# A minibinder against a Sphingomonas DUF6916 protein

The starting design is a 63-residue minibinder that rests its N-terminal loop, two helices and their connecting loop against a DUF6916 domain-containing protein from an unclassified Sphingomonas.

Target: MIDTLTADSFEPHLNTPFAINVEGQEEVLTLVEIERYKASGDNRAPFALTFHGSLTDAMYESQMLPLDHGDMGRLDIFVSPFGRNADGTYRYHAVFN

Starting design: QLLWDPKKLSKEDAIKDVKKYVRHIKKVPPNFRDVYKKRLEEKKEMFKLSEDEYEEIIKELDQ

Computed backbone of the complex, before any changes:
Amino acid sequence: MIDTLTADSFEPHLNTPFAINVEGQEEVLTLVEIERYKASGDNRAPFALTFHGSLTDAMYESQMLPLDHGDMGRLDIFVSPFGRNADGTYRYHAVFN
Amino acid sequence: QLLWDPKKLSKEDAIKDVKKYVRHIKKVPPNFRDVYKKRLEEKKEMFKLSEDEYEEIIKELDQ
Repeated sequence: MIDTLTADSFEPHLNTPFAINVEGQEEVLTLVEIERYKASGDNRAPFALTFHGSLTDAMYESQMLPLDHGDMGRLDIFVSPFGRNADGTYRYHAVFN
Repeated sequence: QLLWDPKKLSKEDAIKDVKKYVRHIKKVPPNFRDVYKKRLEEKKEMFKLSEDEYEEIIKELDQ
């Protein structure tokens, strides 16, 4: 099955929660930013997402995470930590190309 | 292993994690390099990587 998600697919869901779909995990990743890049050739235009986590004493390592979103359903997204917010939660970067 | 305790994170594990990110993003055309370099600089700060460690990772992205 070909993944047809684009930056426009995520645009309506800014500031909404993407729940970690792993048993025993209570964390939610909130989508806070979408960055768009110019396409190369016939490929889908690349884009990147920034998520804010909700935990303050733990950070996800770079990995493919299964996420559930109320409107988009189940998504497998590679996320990578890159910063810590003032409130102690972490920021995560995901790239789609 | 989904989660790290940030207080227990070793430098070696941090470096491995940033390299995993670099390998993931190497599929992106080179004209996006400045955007990813910003995120890599933020990772350097967060993980407290040395300049030598950071430059090695950056060189890998350029190949």

The N-terminal loop pairs with the backbone of target M59 and E61. Helix 1 runs from target S62 toward target N97, and helix 2 returns across target H93 and F82. Residues not marked as the target's belong to the binder. All structures and binding effects here are computed, and none is measured.

## The N-terminal loop and the helix faces

The first mutant combines W4→L and D17→H. W4 lies against target M59 and E61, while D17 hydrogen-bonds to the side chain and backbone of target S62. The modelled interface deteriorates sharply. H17 bonds to target E61 instead, and L4 misses target M59. Either loss could be responsible.

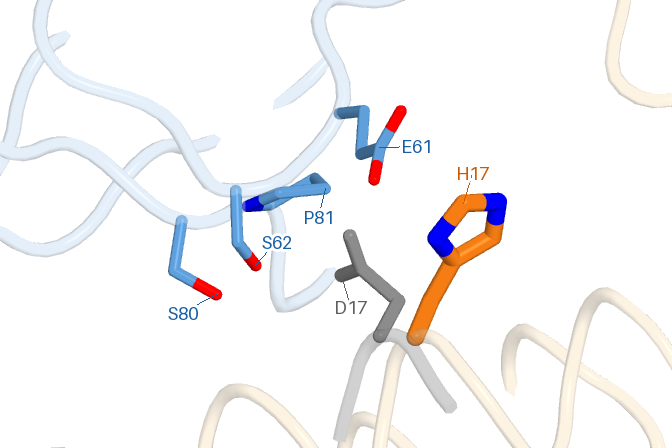
D17→H near target E61 and S62, with the old side chain gray, the new orange and target residues blue. The close-ups each come from a single predicted structure, whose polar contacts are dashed; some don't hold up in repeat predictions, and the text doesn't count them.

P6→L replaces a proline touching target D57, A58 and Y90, and D17→Q removes an acid beside target E61. The pair is disfavored by the calculation. Q17 still bonds to target S62, while L6 meets target M59 and Y90. Losing proline's rigidity may outweigh any relief of charge repulsion.

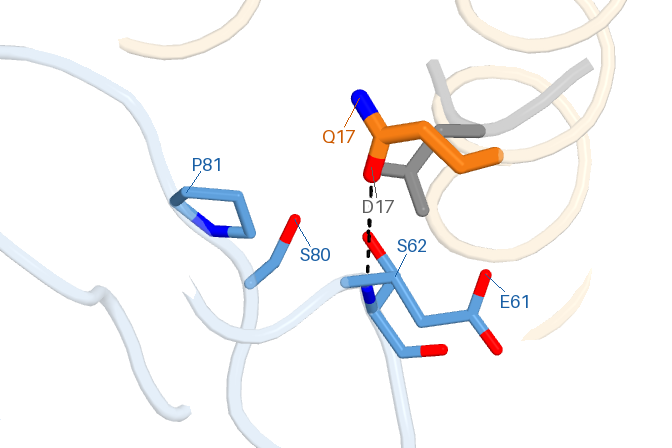
D17→Q beside target E61, S62, S80 and P81.

D17→F, at the target S62 contact, comes with R39→A and E42→Q. R39 forms salt bridges with target E33 and E35, and both R39 and E42 touch target F82. This mutant is predicted to be severely damaging. No reliable placement emerges, possibly because polar anchors disappear from both helices.

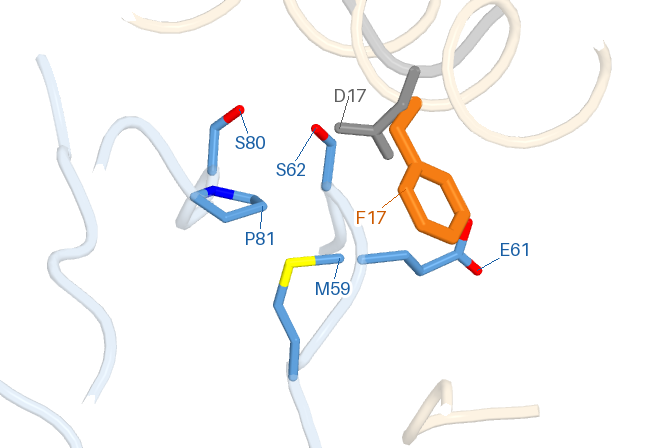
D17→F among target M59, E61, S62 and P81.

D17→Y, E42→A and F47→L alter residues contacting target S62, F82 and M59, respectively. The calculation strongly disfavors them. The binder's position is uncertain, so crowding by tyrosine and reduced packing along helix 2 are only conjectures.

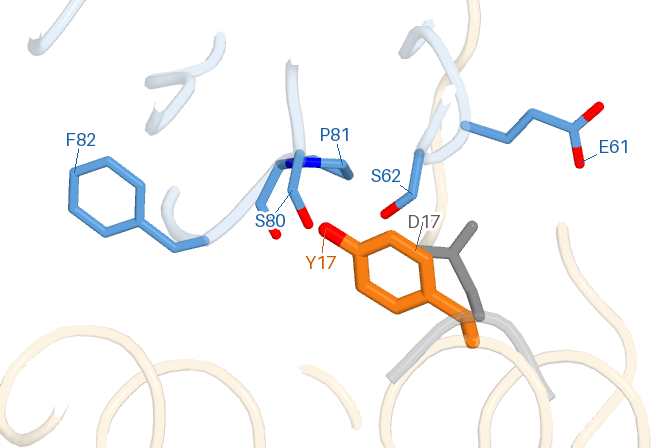
D17→Y overlaid on the earlier pose, near target E61, S62 and F82.

P6→L and D17→Y change the proline beside target Y90 and the aspartate bonded to target S62. The combination is predicted to be highly deleterious, with no dependable pose. L6 fares less badly alongside Q17, which suggests that the ring at 17 is a liability.

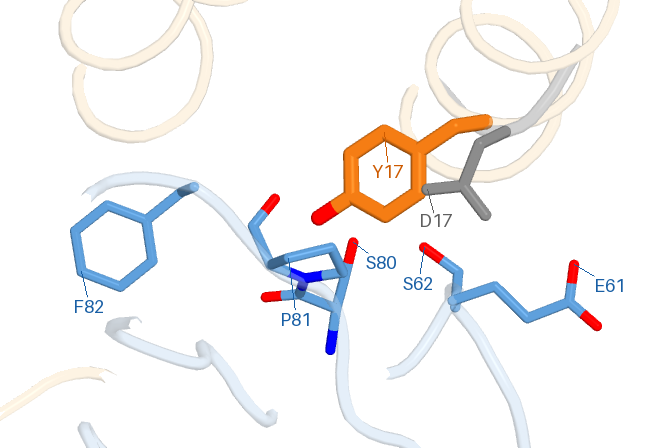
D17→Y superimposed on the earlier pose, beside target S62, S80 and P81.

L2→R, W4→F and P29→A are made together in the starting design. L2 touches target V22, Q25 and Y60, W4 covers target M59 and E61, and P29 grazes target S40. The modelled interface improves, and this mutant becomes the current lead. R2 forms a salt bridge with target E61, F4 preserves the tryptophan's contacts, and A29 brushes target V95. Charge pairing is a plausible reason, though no mutation is isolated.

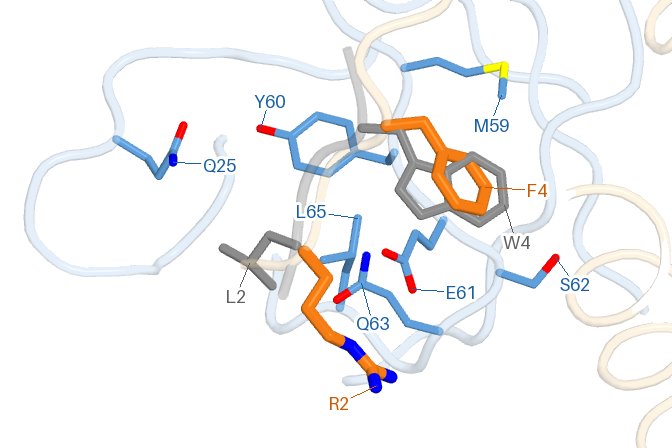
L2→R and W4→F along target M59, Y60, E61 and Q63.

R2→N replaces that partner of target E61, while Y21→H changes a ring lying on target S80 and H93. The mutant is predicted to be damaging. H21 adds contact with target F78 and a hydrogen bond to target S80. N2 keeps the backbone bonds but lacks the salt bridge, which may cost more than histidine supplies.

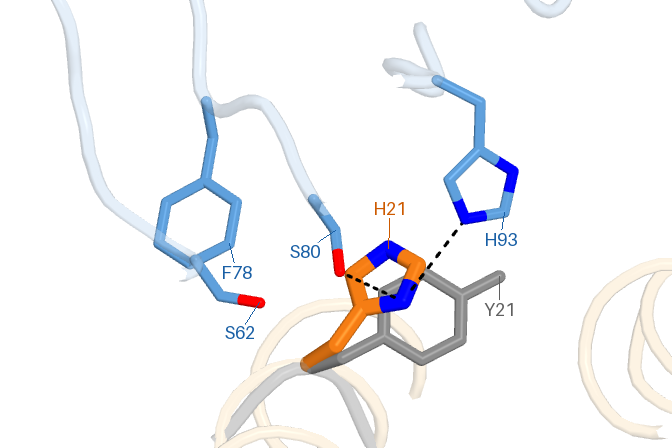
Y21→H near target F78, S80 and H93.

F4→W and F47→M change two neighbors of target M59, and D17→Y replaces the partner of target S62. The modelled interface deteriorates greatly, leaving no trustworthy contacts to inspect. Since the starting design accommodates W4, suspicion falls mainly on Y17, although M47 may contribute.

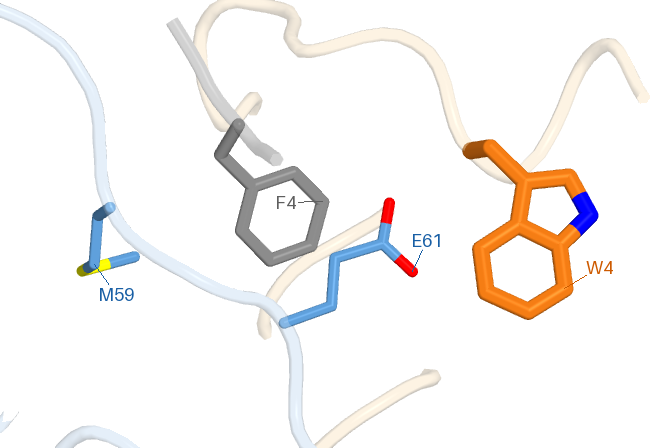
F4→W laid over the earlier pose, beside target M59 and E61.

## Both loops and the adjoining part of helix 2

L3→R changes a residue against target A58, M59 and Y60, and F32→L shrinks one against target Y37 and P46. The pair is predicted to be beneficial and joins the current lead. R3 hydrogen-bonds to target Q25 while still touching target A58 and Y60, and L32 keeps both partners. A29 and N31 now engage target N97, though R39 loses its salt bridge to target E35. Arginine's long stem and polar tip may help, as may a better-seated connecting loop.

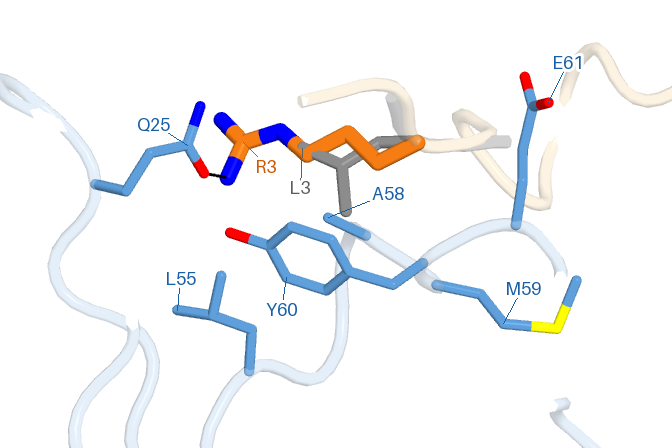
L3→R near target Q25, A58 and Y60.

The next mutant carries L9→P, V28→D and R39→Y. L9 skims target M59, the V28 backbone bonds to target N97, and R39 rests on target F82 and H93. It is disfavored by the calculation. The binder shifts, with P9 meeting target M59 and Y90, Y39 meeting target A48, H93 and V95, and D28 finding no lasting partner. R2 loses its backbone bond to target E61, suggesting that the new packing comes at the N-terminal loop's expense.

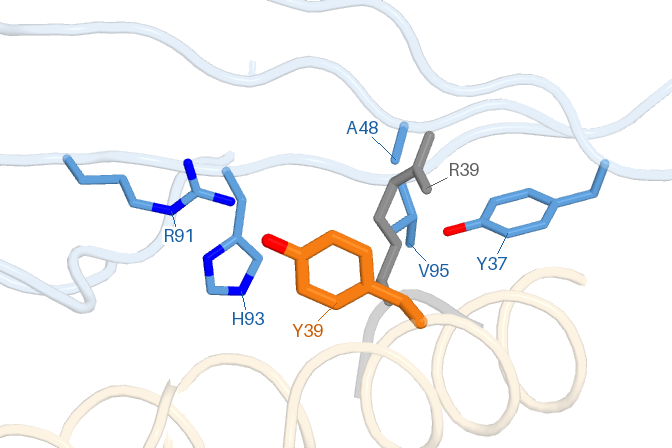
R39→Y near target A48, H93 and V95, with the old binder overlaid on the new pose.

A29→Q enlarges a residue touching target N97, and L32→F restores the ring beside target Y37 and P46. Here the modelled interface deteriorates. Q29 bonds to the backbone of target F47 and F96, and F32 keeps leucine's partners. Hydrogen bonds from N31 to target N97 and from R39 to target H93 disappear, perhaps outweighing the additions.

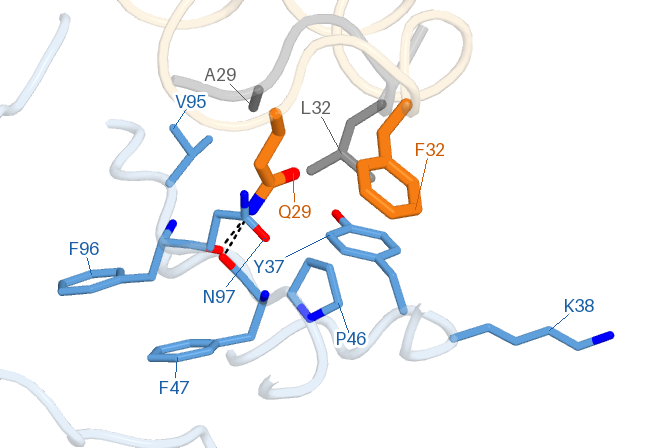
A29→Q and L32→F around target Y37, P46, F96 and N97.

L32→R puts a positive charge by target Y37 and P46, while R39→D reverses the charge over target F82 and H93. The outcome is predicted to be deleterious. R32 gains a bond to the backbone of target K38, but D39 misses target F82, and Y21 loses target H93. Aspartate may be too short, and poorly suited to the nearby target acids.

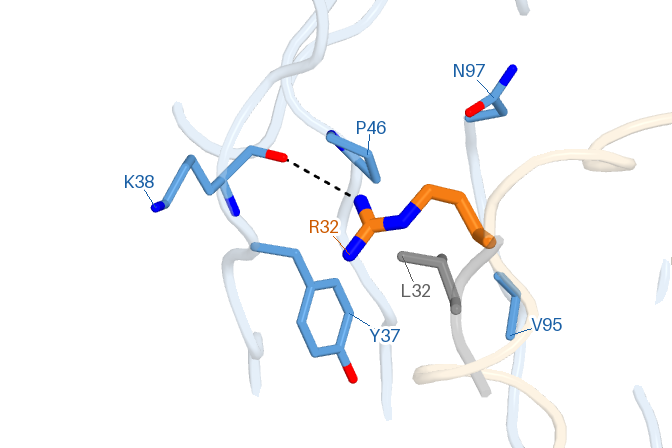
L32→R beside target Y37, K38 and P46.

R39→M and E42→Q remove two charges bordering target F82. They are predicted to be neutral, and the current lead stays. Both new residues retain the packing, although M39 makes no hydrogen bond to target H93. Reach may therefore matter more than positive charge at 39.

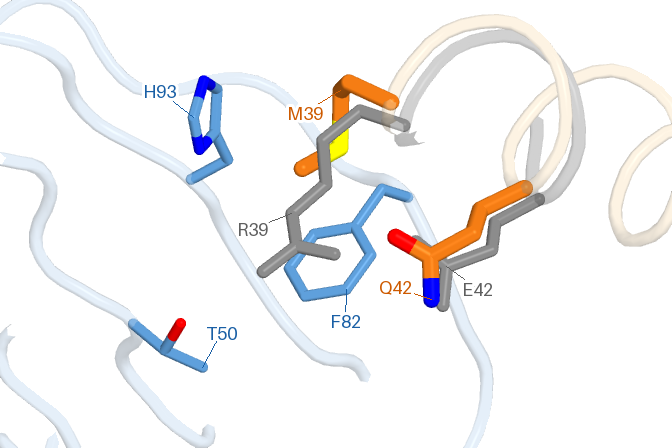
R39→M and E42→Q near target F82 and H93.

## Charged helix positions and the N-terminus

K20→E reverses a charge paired with target E61, and K43→R replaces a lysine bonded to target S80 and P81. The calculation disfavors this mutant. R43 keeps those bonds and adds one to the backbone of target S80, whereas E20 merely touches target S62. Another acid near D17 and target E61 is the likelier problem.

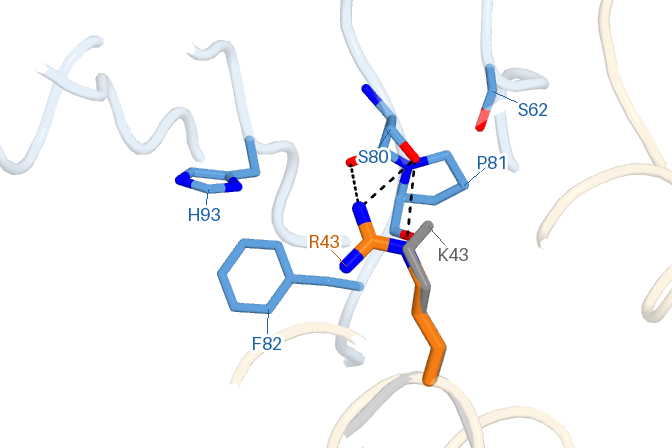
K43→R beside target S80, P81 and F82.

Q1→S shortens a residue touching target V22 and L65, and K20→R exchanges the base paired with target E61. The pair is predicted to be advantageous and enters the current lead. S1 touches target Y60 and bonds through its backbone to target Q25, while R20 retains the salt bridge. The gain could come from the reseated terminus, arginine's broader charged group, or both.

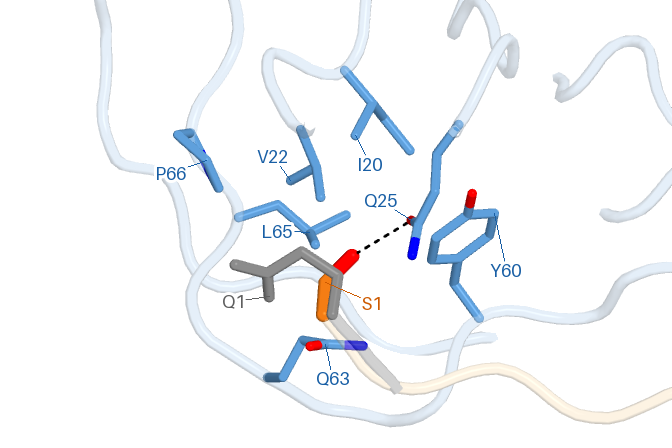
Q1→S among target V22, Q25, Y60 and L65.

R39→K and E42→Q change two neighbors of target F82, the first also bonded to target H93. They are predicted to be tolerated, with essentially no change, and are not carried forward. K39 loses the hydrogen bond, but both preserve the packing, again suggesting that a long, flexible chain suffices at 39.

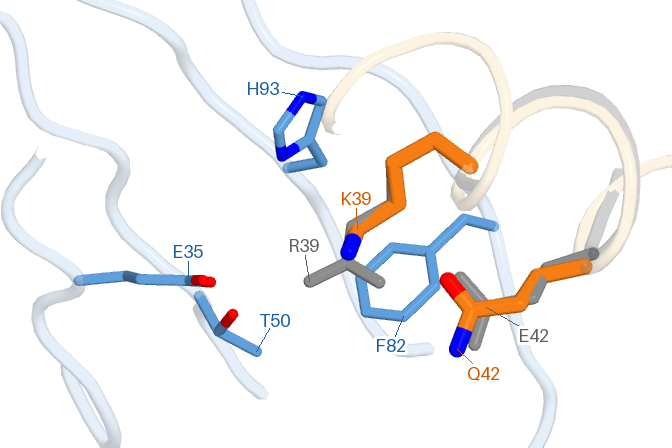
R39→K and E42→Q near target E35, F82 and H93.

## The interface as a whole

The best design carries Q1→S, L2→R, L3→R, W4→F, K20→R, P29→A and F32→L. Its modelled interface is confidently placed and greatly improved over the start.

Final design: SRRFDPKKLSKEDAIKDVKRYVRHIKKVAPNLRDVYKKRLEEKKEMFKLSEDEYEEIIKELDQ

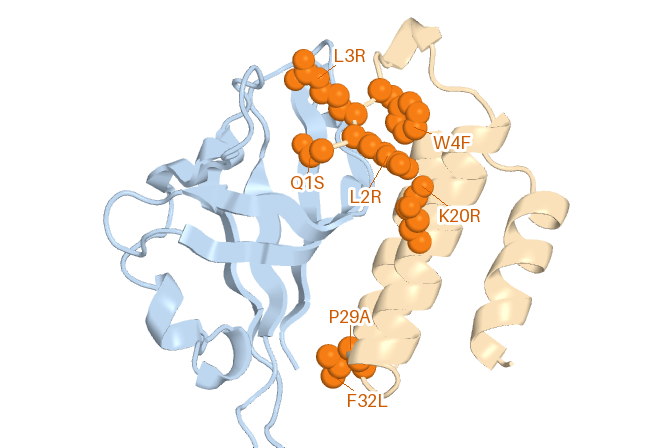
The final complex, with the target pale blue, the binder pale orange and side chains that differ from the start as orange spheres.

The predictions favor an N-terminal loop paired with the backbone of target M59, E61 and Q63, carrying serine at 1, arginines at 2 and 3, an aromatic at 4 and proline at 6. Near target E61 they favor positive charge, with R20 rather than R2 supplying the final salt bridge. They also favor keeping D17 bonded to target S62, despite the neighboring acid.

Across the target's strands, the favored design places Y21 on target S80 and H93, H24 on target F78, a long flexible chain at 39, a hydrogen-bond donor at 43 and hydrophobic M46 by target F82. A29, N31 and L32 gather around target N97.

Because the mutations come in groups, these preferences are inferences. The predictions argue against rings at 17, acids at 20 or 39, and new contacts that displace the N-terminal backbone pairing.